Client: The target is the MKRN2 opposite strand protein from Ostreidae: MFLTTHFITFALTIFHEYFANVLPTFEPTQTNLLQRIKKTMSRQSTPDILCWQHCDKLTNILCFSVPPVCPLCHYNTTRSPSRIPPYKLPSPLTNAGESPVSLVVRPTVGTFLRNYDNSVNLHIGVTDTKGTVYDYDEDGVHVGIAGWEECLVIPLSNRGVTPQIYHLWDATLHNLSQSNMWTKSKYIEDRHNCFDFVIFFLKQVGFSRQNLSAESRSALTHDIILPQMSKVVQYITLYRNIASFSYVCQDVQTKSLMKK

The starting nanobody, numbered sequentially like the target, is: QVKLEESGGGLVQAGGSLRLSCAASGSTSSLFLMGWFRQAPGKEREFVADIKASNDITYYADSVKGRFTIYRDNYKNTVYLQMNSLKPEDTAVYYCNATGRLINFKYWGQGTQVTVSS

A model of the two together, with the target as the first chain:
């Protein structure tokens, strides 16, 4: 039994976590329901984006869950077969712990999906051969995976890591984490920060001789990081549109034209 | 905001034809689908036909395939529903619908009555 007001409020409540900036002001009695639904939703990880085609080969439907009725033909989606069943859209964001010998990038504040925009600074680190992240900030060198659950990973193995460099990788990172050069008191935001730590490591282990893009902050940013950021921004934009509107329909022809 | 005005409804004998029109005004460049739903007395509103704004691909309910044709004018601001071989079961209020690129932005006309007499 659905009253129009209760159905609308319930639908908005279900997507509250995903629509934080678009939810309207609601009545006090609905606050407890929204808080209970918000708590339930916060127990789940970030939902995957699914890509799906129901009745039309020229339209992709992007969503967190398959809608009960196809947006194009209006047939029940559980009673009619899809042209292409829902599959997980690959994410450019992953857990750093699964990515050894890699450069890892995250926003300085918050997460890519929730907080990143063009005004947010980036923070970087490096994974060892076991996927442990080493990064440097105002509090010194951090070792571990906390805070790196949703990051851009750029593997370095195919970018100049020789067997000799690989053999020295973990020990060089460990020695730098114990070094007097990378203490809390030595941190300087514009001259001795997280980028300088990573570049120093890459020079120390011999990687920069194999790949000149690791010689400076400018080269690392321009040649290695920025080429990967367009995929991240596109994914974030799509994610937020789905969170706001439940699904996005994309024309296959329009997508092809945009690649030019 | 998009405004929809329907016209073309009326009374017709079984086997006859009618053409419904829906003129869209306002911010129409954001539309993804335009089309028609209908509602007979005591029944739920049901899909009839729609047309995709970017490339004019059409979709029809099974009950109207082969009898109804949806199309747009050259300027893409008006959608028509040509209804042929009408049956008494086609009697309903027909609503124009326009859907934005995102599902939460749906627009509805006021409806136009179609009555098919036997």
């Amino acid at each position: 039994m659905f009253l129009t007001t209760h159905f609308i409020t319930f639908a908005l409540t279900i997507f509250h976590e995903y629509f934080a900036n678009v939810l309207p002001t609601f009545e006090p009695t609905q606050t407890n329901l929204l808080q209970r639904i918000k708590k339930t939703m916060s127990r789940q990880s970030t939902p995957d984006i699914l890509c799906w085609q129901h009745c039309d080969k020229l339209t992709n439907i992007l969503c967190f869950s398959v809608p009960p009725v196809c947006p194009l033909c209006h047939y029940n989606t559980t009673r009619s077969p899809s042209r292409i069943p829902p599959y997980k859209l690959p994410s450019p964001l992953t857990n750093a712990g699964e990515s050894p010998v890699s450069l890892v990038v995250r926003p300085t504040v918050g997460t890519f999906l929730r907080n990143y925009d063009n005004s947010v600074n980036l923070h970087i680190g490096v994974t060892d051969t076991k996927g442990t992240v080493y990064d440097y900030d105002e509090d010194g060198v951090h070792v571990g995976i906390a805070g790196w659950e949703e990051c851009l990973v750029i593997p370095l193995s195919n970018r100049g890591v020789t067997p000799q460099i690989y053999h020295l990788w973990d020990a060089t990172l460990h020695n730098l984490s114990q070094s007097n050069m990378w203490t809390k008191s030595k941190y300087i935001e514009d001259r001795h920060n997280c980028f300088d730590f990573v570049i120093f490591f890459l020079k120390q282990v011999g990687f920069s001789r194999q790949n000149l893009s690791a010689e400076s902050r400018s080269a690392l940013t321009h040649d290695i990081i920025l080429p990967q950021m367009s995929k991240v921004v596109q994914y974030i934009t799509l994610y937020r549109n789905i969170a706001s509107f439940s699904y996005v329909c994309q024309d296959v022809q329009t997508k092809s034209l945009m690649k030019k | 905001q998009v405004k929809l005005e329907e016209s073309g409804g009326g009374l017709v004998q079984a086997g006859g034809s009618l053409r419904l029109s829906c003129a869209a005004s306002g911010s129409t460049s954001s539309l993804f689908l335009m089309g028609w739903f209908r509602q007979a007395p005591g029944k739920e509103r049901e899909f009839v036909a729609d047309i995709k704004a970017s490339n004019d691909i059409t979709y029809y309910a099974d009950s109207v395939k082969g009898r109804f044709t949806i199309y747009r004018d050259n300027y893409k601001n008006t959608v028509y529903l040509q209804m042929n071989s009408l049956k008494p079961e086609d009697t309903a209020v027909y609503y124009c619908n326009a859907t934005g690129r995102l599902i939460n932005f749906k627009y509805w006309g006021q409806g136009t009555q179609v009555t098919v007499s036997s």

Consultant: All structures and binding effects here are model predictions, not experimental findings.

Client: How does the I103G mutant bind compared with the starting sequence?

Consultant: It is predicted to bind far more tightly and becomes the parent sequence. The start has no reliable binding pose, whereas G103, in CDR3, forms a backbone-to-backbone hydrogen bond with target Y247. Removing the branched side chain probably lets the two main chains meet.

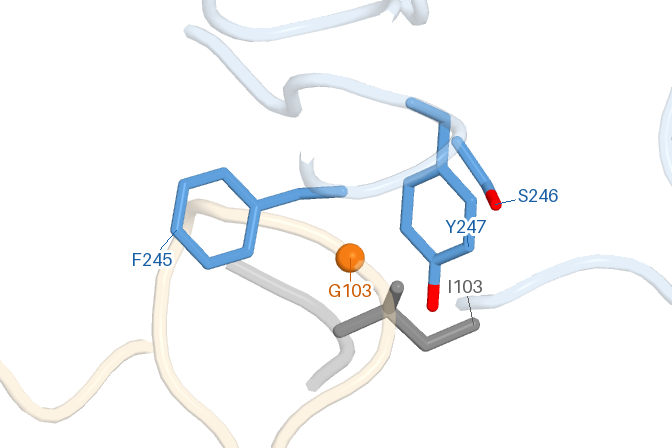
I103G near target F245, S246 and Y247, with the old side chain gray, the new one orange and target residues blue. Here and below, any dashes link polar atoms that lie close in one sampled model; the text follows the consensus of the predictions, so the two can differ.

Client: Does I57K+Y59W+F105V retain less affinity than the parent sequence?

Consultant: No, it is predicted to hold more, and all three edits carry forward. In CDR2, I57 only grazes target D56, while K57 forms a salt bridge with it and hydrogen-bonds to the target's C55 backbone. W59 gives up tyrosine's hydrogen bond to D56 but packs against it, keeping target C55, L72 and C73. In CDR3, V105 reaches target F245, where F105 has no lasting contact. Any of these could contribute.

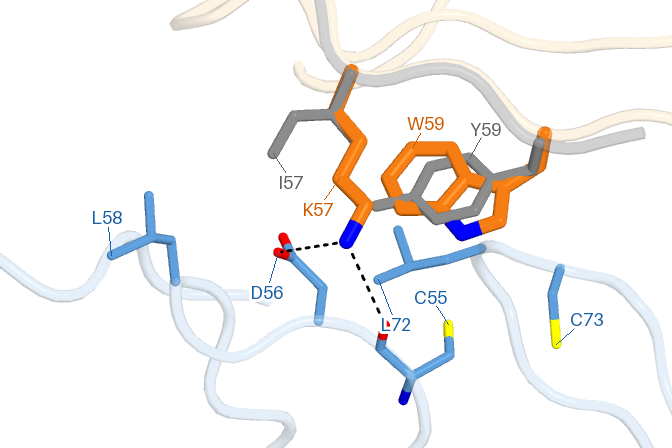
Y59W and I57K beside target C55, D56, L58, L72 and C73.

Client: Does L33F+L102M make this a weaker binder?

Consultant: Yes, weaker by prediction, so the parent sequence stays. F33, in CDR1, rests against target L72 as leucine does. M102, in CDR3, keeps target N241 and F245 and adds V248. With no partner lost, the contacts don't explain the decline.

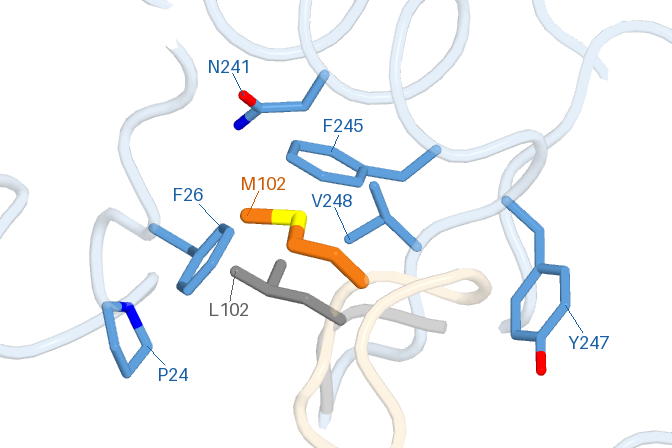
L102M among target P24, F26, N241, F245, Y247 and V248.

Client: Could F32N+G103F cost the binder some of its grip?

Consultant: Yes, the modelled grip loosens greatly, and no reliable pose remains. In the parent sequence, CDR1's F32 lies against target T59 and C249, and G103 bonds to the backbone of target Y247. Asparagine offers less nonpolar surface, and a ring at 103 may obstruct the backbone approach, but either edit could be responsible.

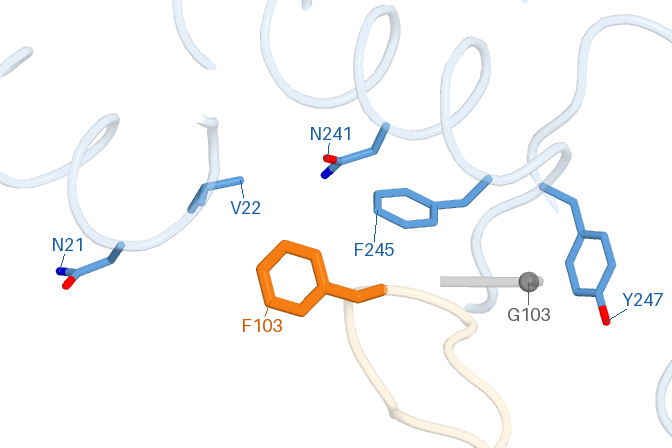
G103F overlaid on the earlier design's pose, near target N21, V22, N241, F245 and Y247.

Client: How would you rate L33A+W59Q+G103D as a modification to binding?

Consultant: Very harmful, the predictions suggest, again with no dependable pose. The edits shrink the side chain touching target L72, remove the tryptophan covering target C55, D56, L72 and C73, and put a charge where glycine meets target Y247. Their effects can't be separated.

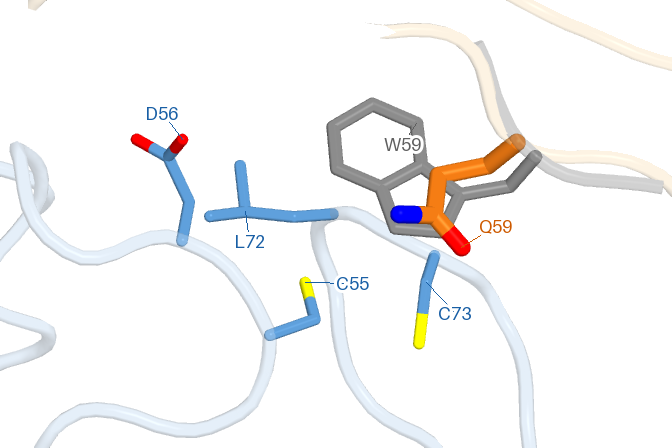
W59Q with target C55, D56, L72 and C73.

Client: Would F32R+W59M+N104L be a stronger or weaker candidate?

Consultant: Much weaker, the model suggests, and its placement is uncertain. Two aromatic packing residues give way to flexible side chains, one charged. In CDR3, leucine also cannot reproduce N104's side-chain hydrogen bond to target S246. Losing both rings may matter, though nothing here isolates them.

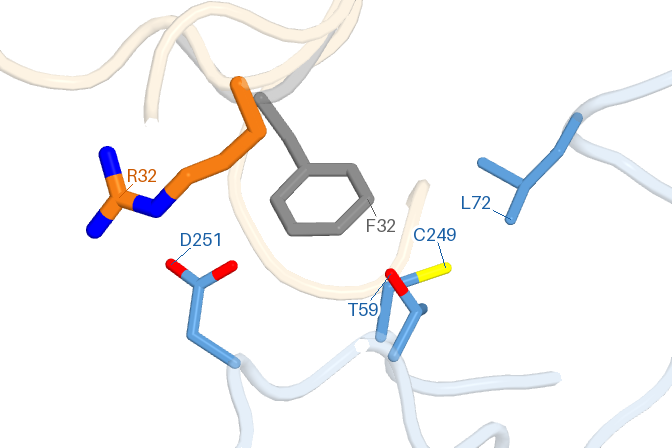
F32R overlaid on the earlier design's pose, near target T59, L72, C249 and D251.

Client: How does F32L+W59Y bind compared with the parent sequence?

Consultant: It is predicted to bind more weakly. L32 keeps target C249 but trades T59 for L72. Y59 restores the hydrogen bond to target D56 at the expense of packing against it. Broad ring surfaces may be worth more here than that bond, which must compete with water.

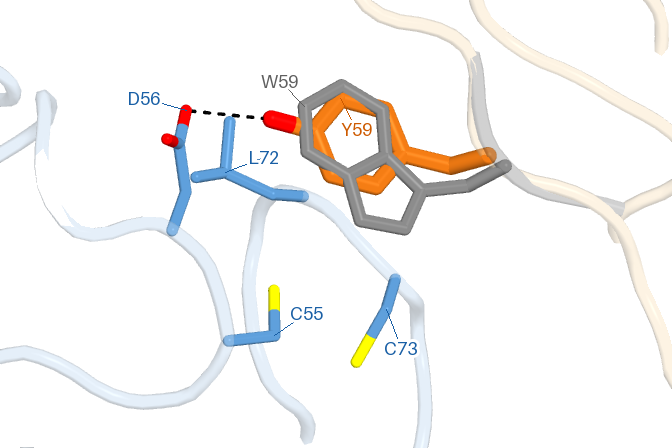
W59Y beside target C55, D56, L72 and C73.

Client: Does D50N+T99M retain less affinity than the parent sequence?

Consultant: No, it is expected to hold more, and it becomes the new parent sequence. In CDR2, D50 hydrogen-bonds to target H74, whereas N50 bonds to the backbone of target P71 and L72. An amide can donate hydrogen bonds to backbone carbonyls, which a charged aspartate cannot. In CDR3, T99 has no stable contact, while M99 brushes target P71, Y247 and C249. The gain belongs to the pair.

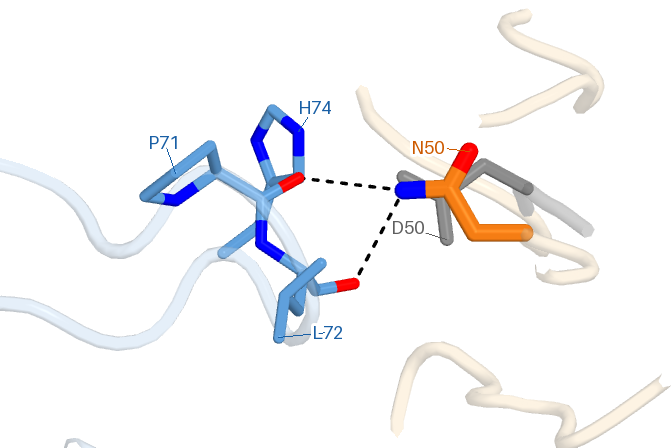
D50N with target P71, L72 and H74.

Client: Does F32L+W59Q+N104H make it a weaker binder?

Consultant: Yes, far weaker in the model. L32 loses target T59, and Q59 keeps only target C73 of tryptophan's four partners. H104 merely skims target S244 through Y247, without asparagine's hydrogen bonds to F245 and S246. Binder N50 also loses its bond to target P71. The interface thins in all three loops, which probably explains the large drop.

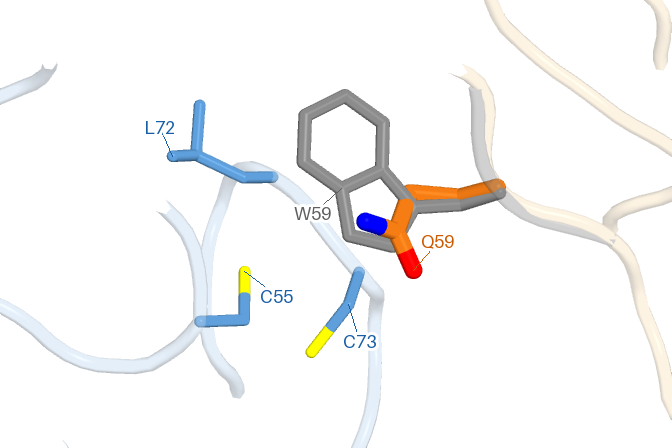
W59Q near target C55, L72 and C73, with the old binder overlaid on the new pose.

Client: Could L33Y+N104L cost it some grip?

Consultant: Yes, the predicted grip loosens. Y33 still touches target L72. L104 keeps the backbone bond and packing with target F245 but loses the bond to S246, and binder N50 loses target P71. Both mutants with a ring at 33 fare worse, hinting that leucine fits better, though neither changes 33 alone.

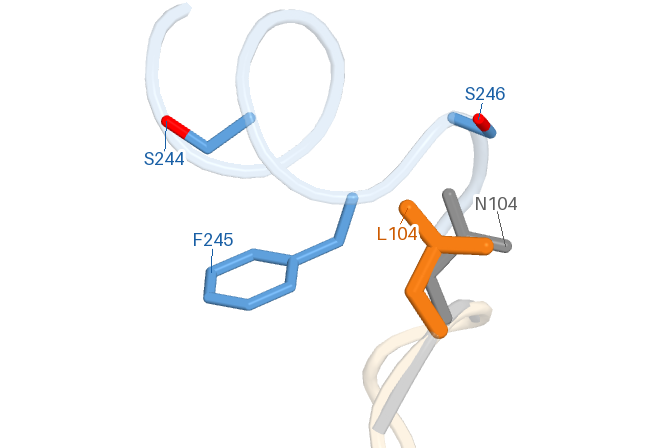
N104L beside target S244, F245 and S246.

Client: How would you rate S54G?

Consultant: Neutral, most likely, according to the model, so the parent sequence stays. Glycine removes CDR2's serine hydrogen bond to target D251, while binder K65 gains one to target Y75. The serine's bond appears dispensable, or its loss is offset.

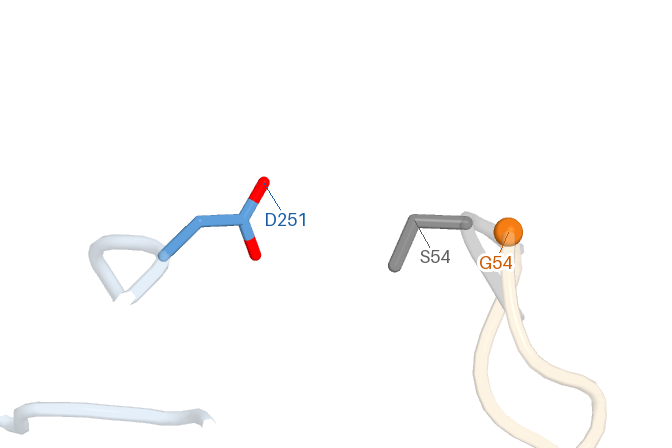
S54G beside target D251.

Client: Would F32L+K52Y be a stronger or weaker candidate?

Consultant: Weaker, it seems from the prediction. K52, in CDR2, forms salt bridges with target D56 and D251 and hydrogen bonds with T59 and the L58 backbone. Y52 bonds to D56 and T59 but has no charge to offer the two acids, and binder S54 loses D251 too. L32 again loses target T59, so the cost may be shared.

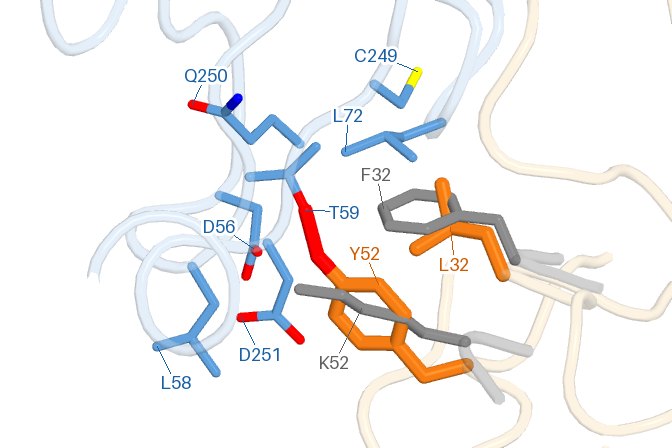
K52Y and F32L among target D56, L58, T59, L72, C249, Q250 and D251.

Client: How does F32T+L102V bind compared with the parent sequence?

Consultant: It is expected to bind more weakly. F32 packs against target T59 and C249, and L102 against target N241 and F245, but neither replacement holds a lasting contact. These shorter, branched side chains probably lack the reach.

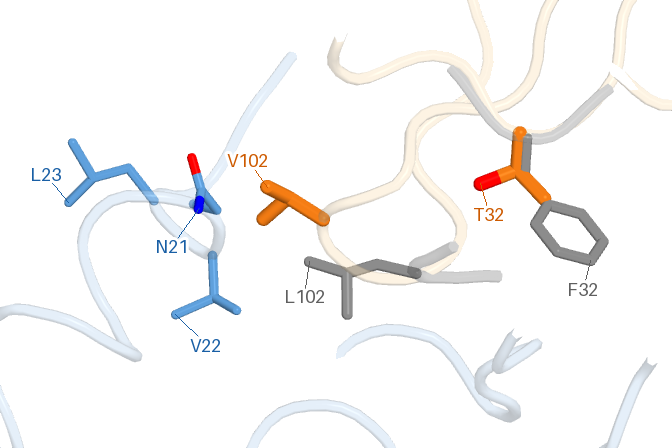
L102V and F32T with target N21, V22 and L23, the old binder overlaid on the new pose.

Client: Does S54G+L102F+N104V retain less affinity than the parent sequence?

Consultant: Yes, it is predicted to retain less. G54 loses target D251. F102 exchanges leucine's packing for a backbone bond with target C249, while V104 takes over packing against target N241 and F245, adds V248, and loses both of asparagine's hydrogen bonds. CDR3 seems to slip along the target. Since S54G alone is about neutral, the CDR3 edits are the likelier cause.

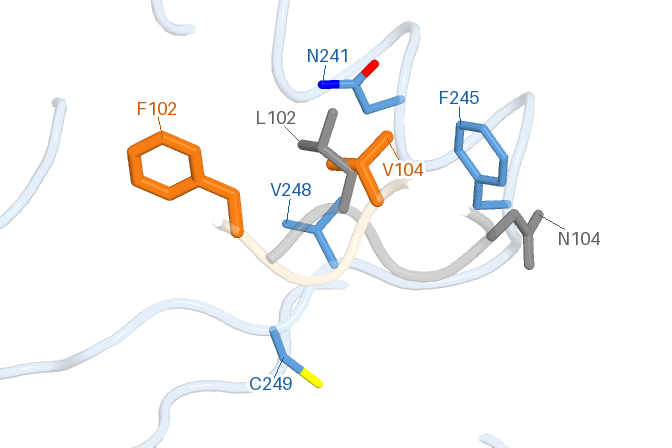
N104V and L102F near target N241, F245, V248 and C249, with the old binder overlaid on the new pose.

Client: Does F32I+N50D+N104V make it a weaker binder?

Consultant: Yes, much weaker by prediction, and the pose changes. I32 has no persistent contact, D50 leaves target P71 and L72 for a salt bridge with target R114, and V104 leaves target F245 and S246 for A146. These new contacts probably reflect loss of the original fit more than a useful second site.

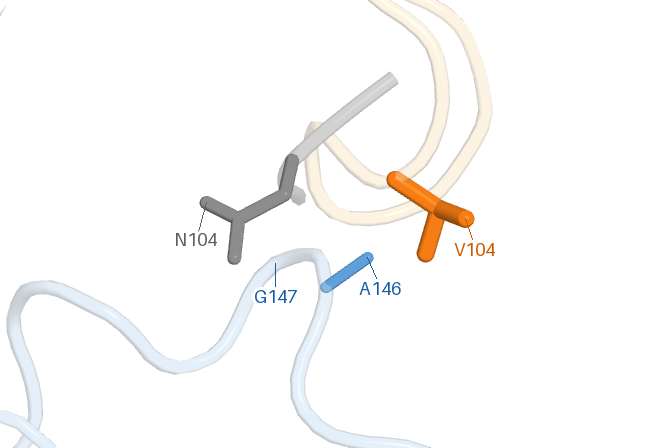
N104V near target A146 and G147, with the old binder overlaid on the new pose.

Client: Could N55P+N104A cost it some grip?

Consultant: No, the computed grip stays about as before, and the edits are not kept. In CDR2, P55 packs against target L58, which N55 only grazes. A104 loses the bond to target S246 but keeps the backbone bond and packing with F245. Binder K52 loses target L58, T59 and D251, while binder F32 and K57 gain contacts. Neither the S246 bond nor K52's full network looks essential, though gains may mask losses.

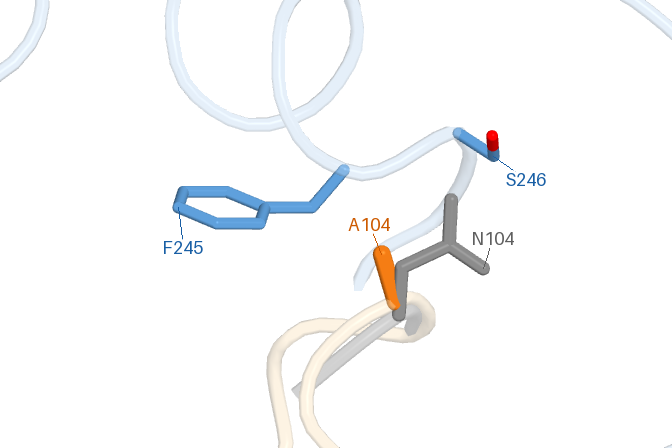
N104A beside target F245 and S246.

Client: Which design is best overall?

Consultant: The one carrying D50N+I57K+Y59W+T99M+I103G+F105V, predicted to bind far better than the start, with a confidently modelled interface: QVKLEESGGGLVQAGGSLRLSCAASGSTSSLFLMGWFRQAPGKEREFVANIKASNDKTWYADSVKGRFTIYRDNYKNTVYLQMNSLKPEDTAVYYCNAMGRLGNVKYWGQGTQVTVSS

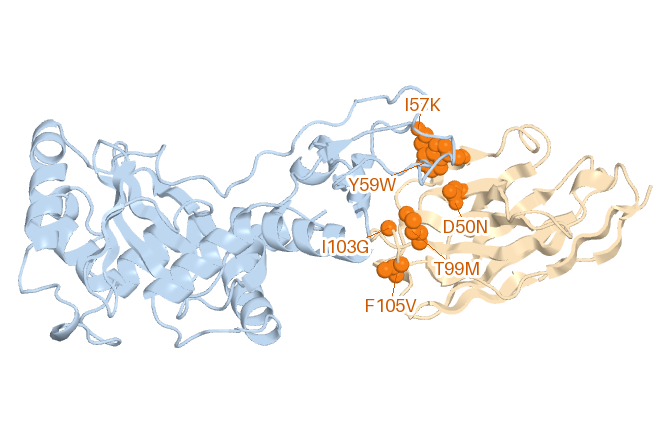
The final complex, with the target pale blue, the binder pale orange and side chains that differ from the start as orange spheres.

Client: What does this target want from a binder?

Consultant: The predictions favor a CDR3 that pairs its backbone with the target's: binder 101 with C249, 103 with Y247, and 104 with F245. Glycine at 103 has the clearest support, as the only edit that brings a large gain alone. Binder L102 and V105 supply nonpolar packing against target F245. At 104, asparagine or alanine is compatible, while mutants with leucine, valine or histidine fare worse.

Around the target's loops, the predictions favor broad rings at binder F32 and W59, leucine at 33, a neutral amide at 50 alongside M99, and lysines at 52 and 57 facing target D56. Framework F37 and F47 rest against target H74, and binder D62 meets target Y75, though these are never varied. Binder S54 looks replaceable.

They discourage a side chain at 103, replacing F32, W59 or L102, and a ring at 33 or 52. Most of that evidence comes from combined edits, so the cost at each position remains an inference.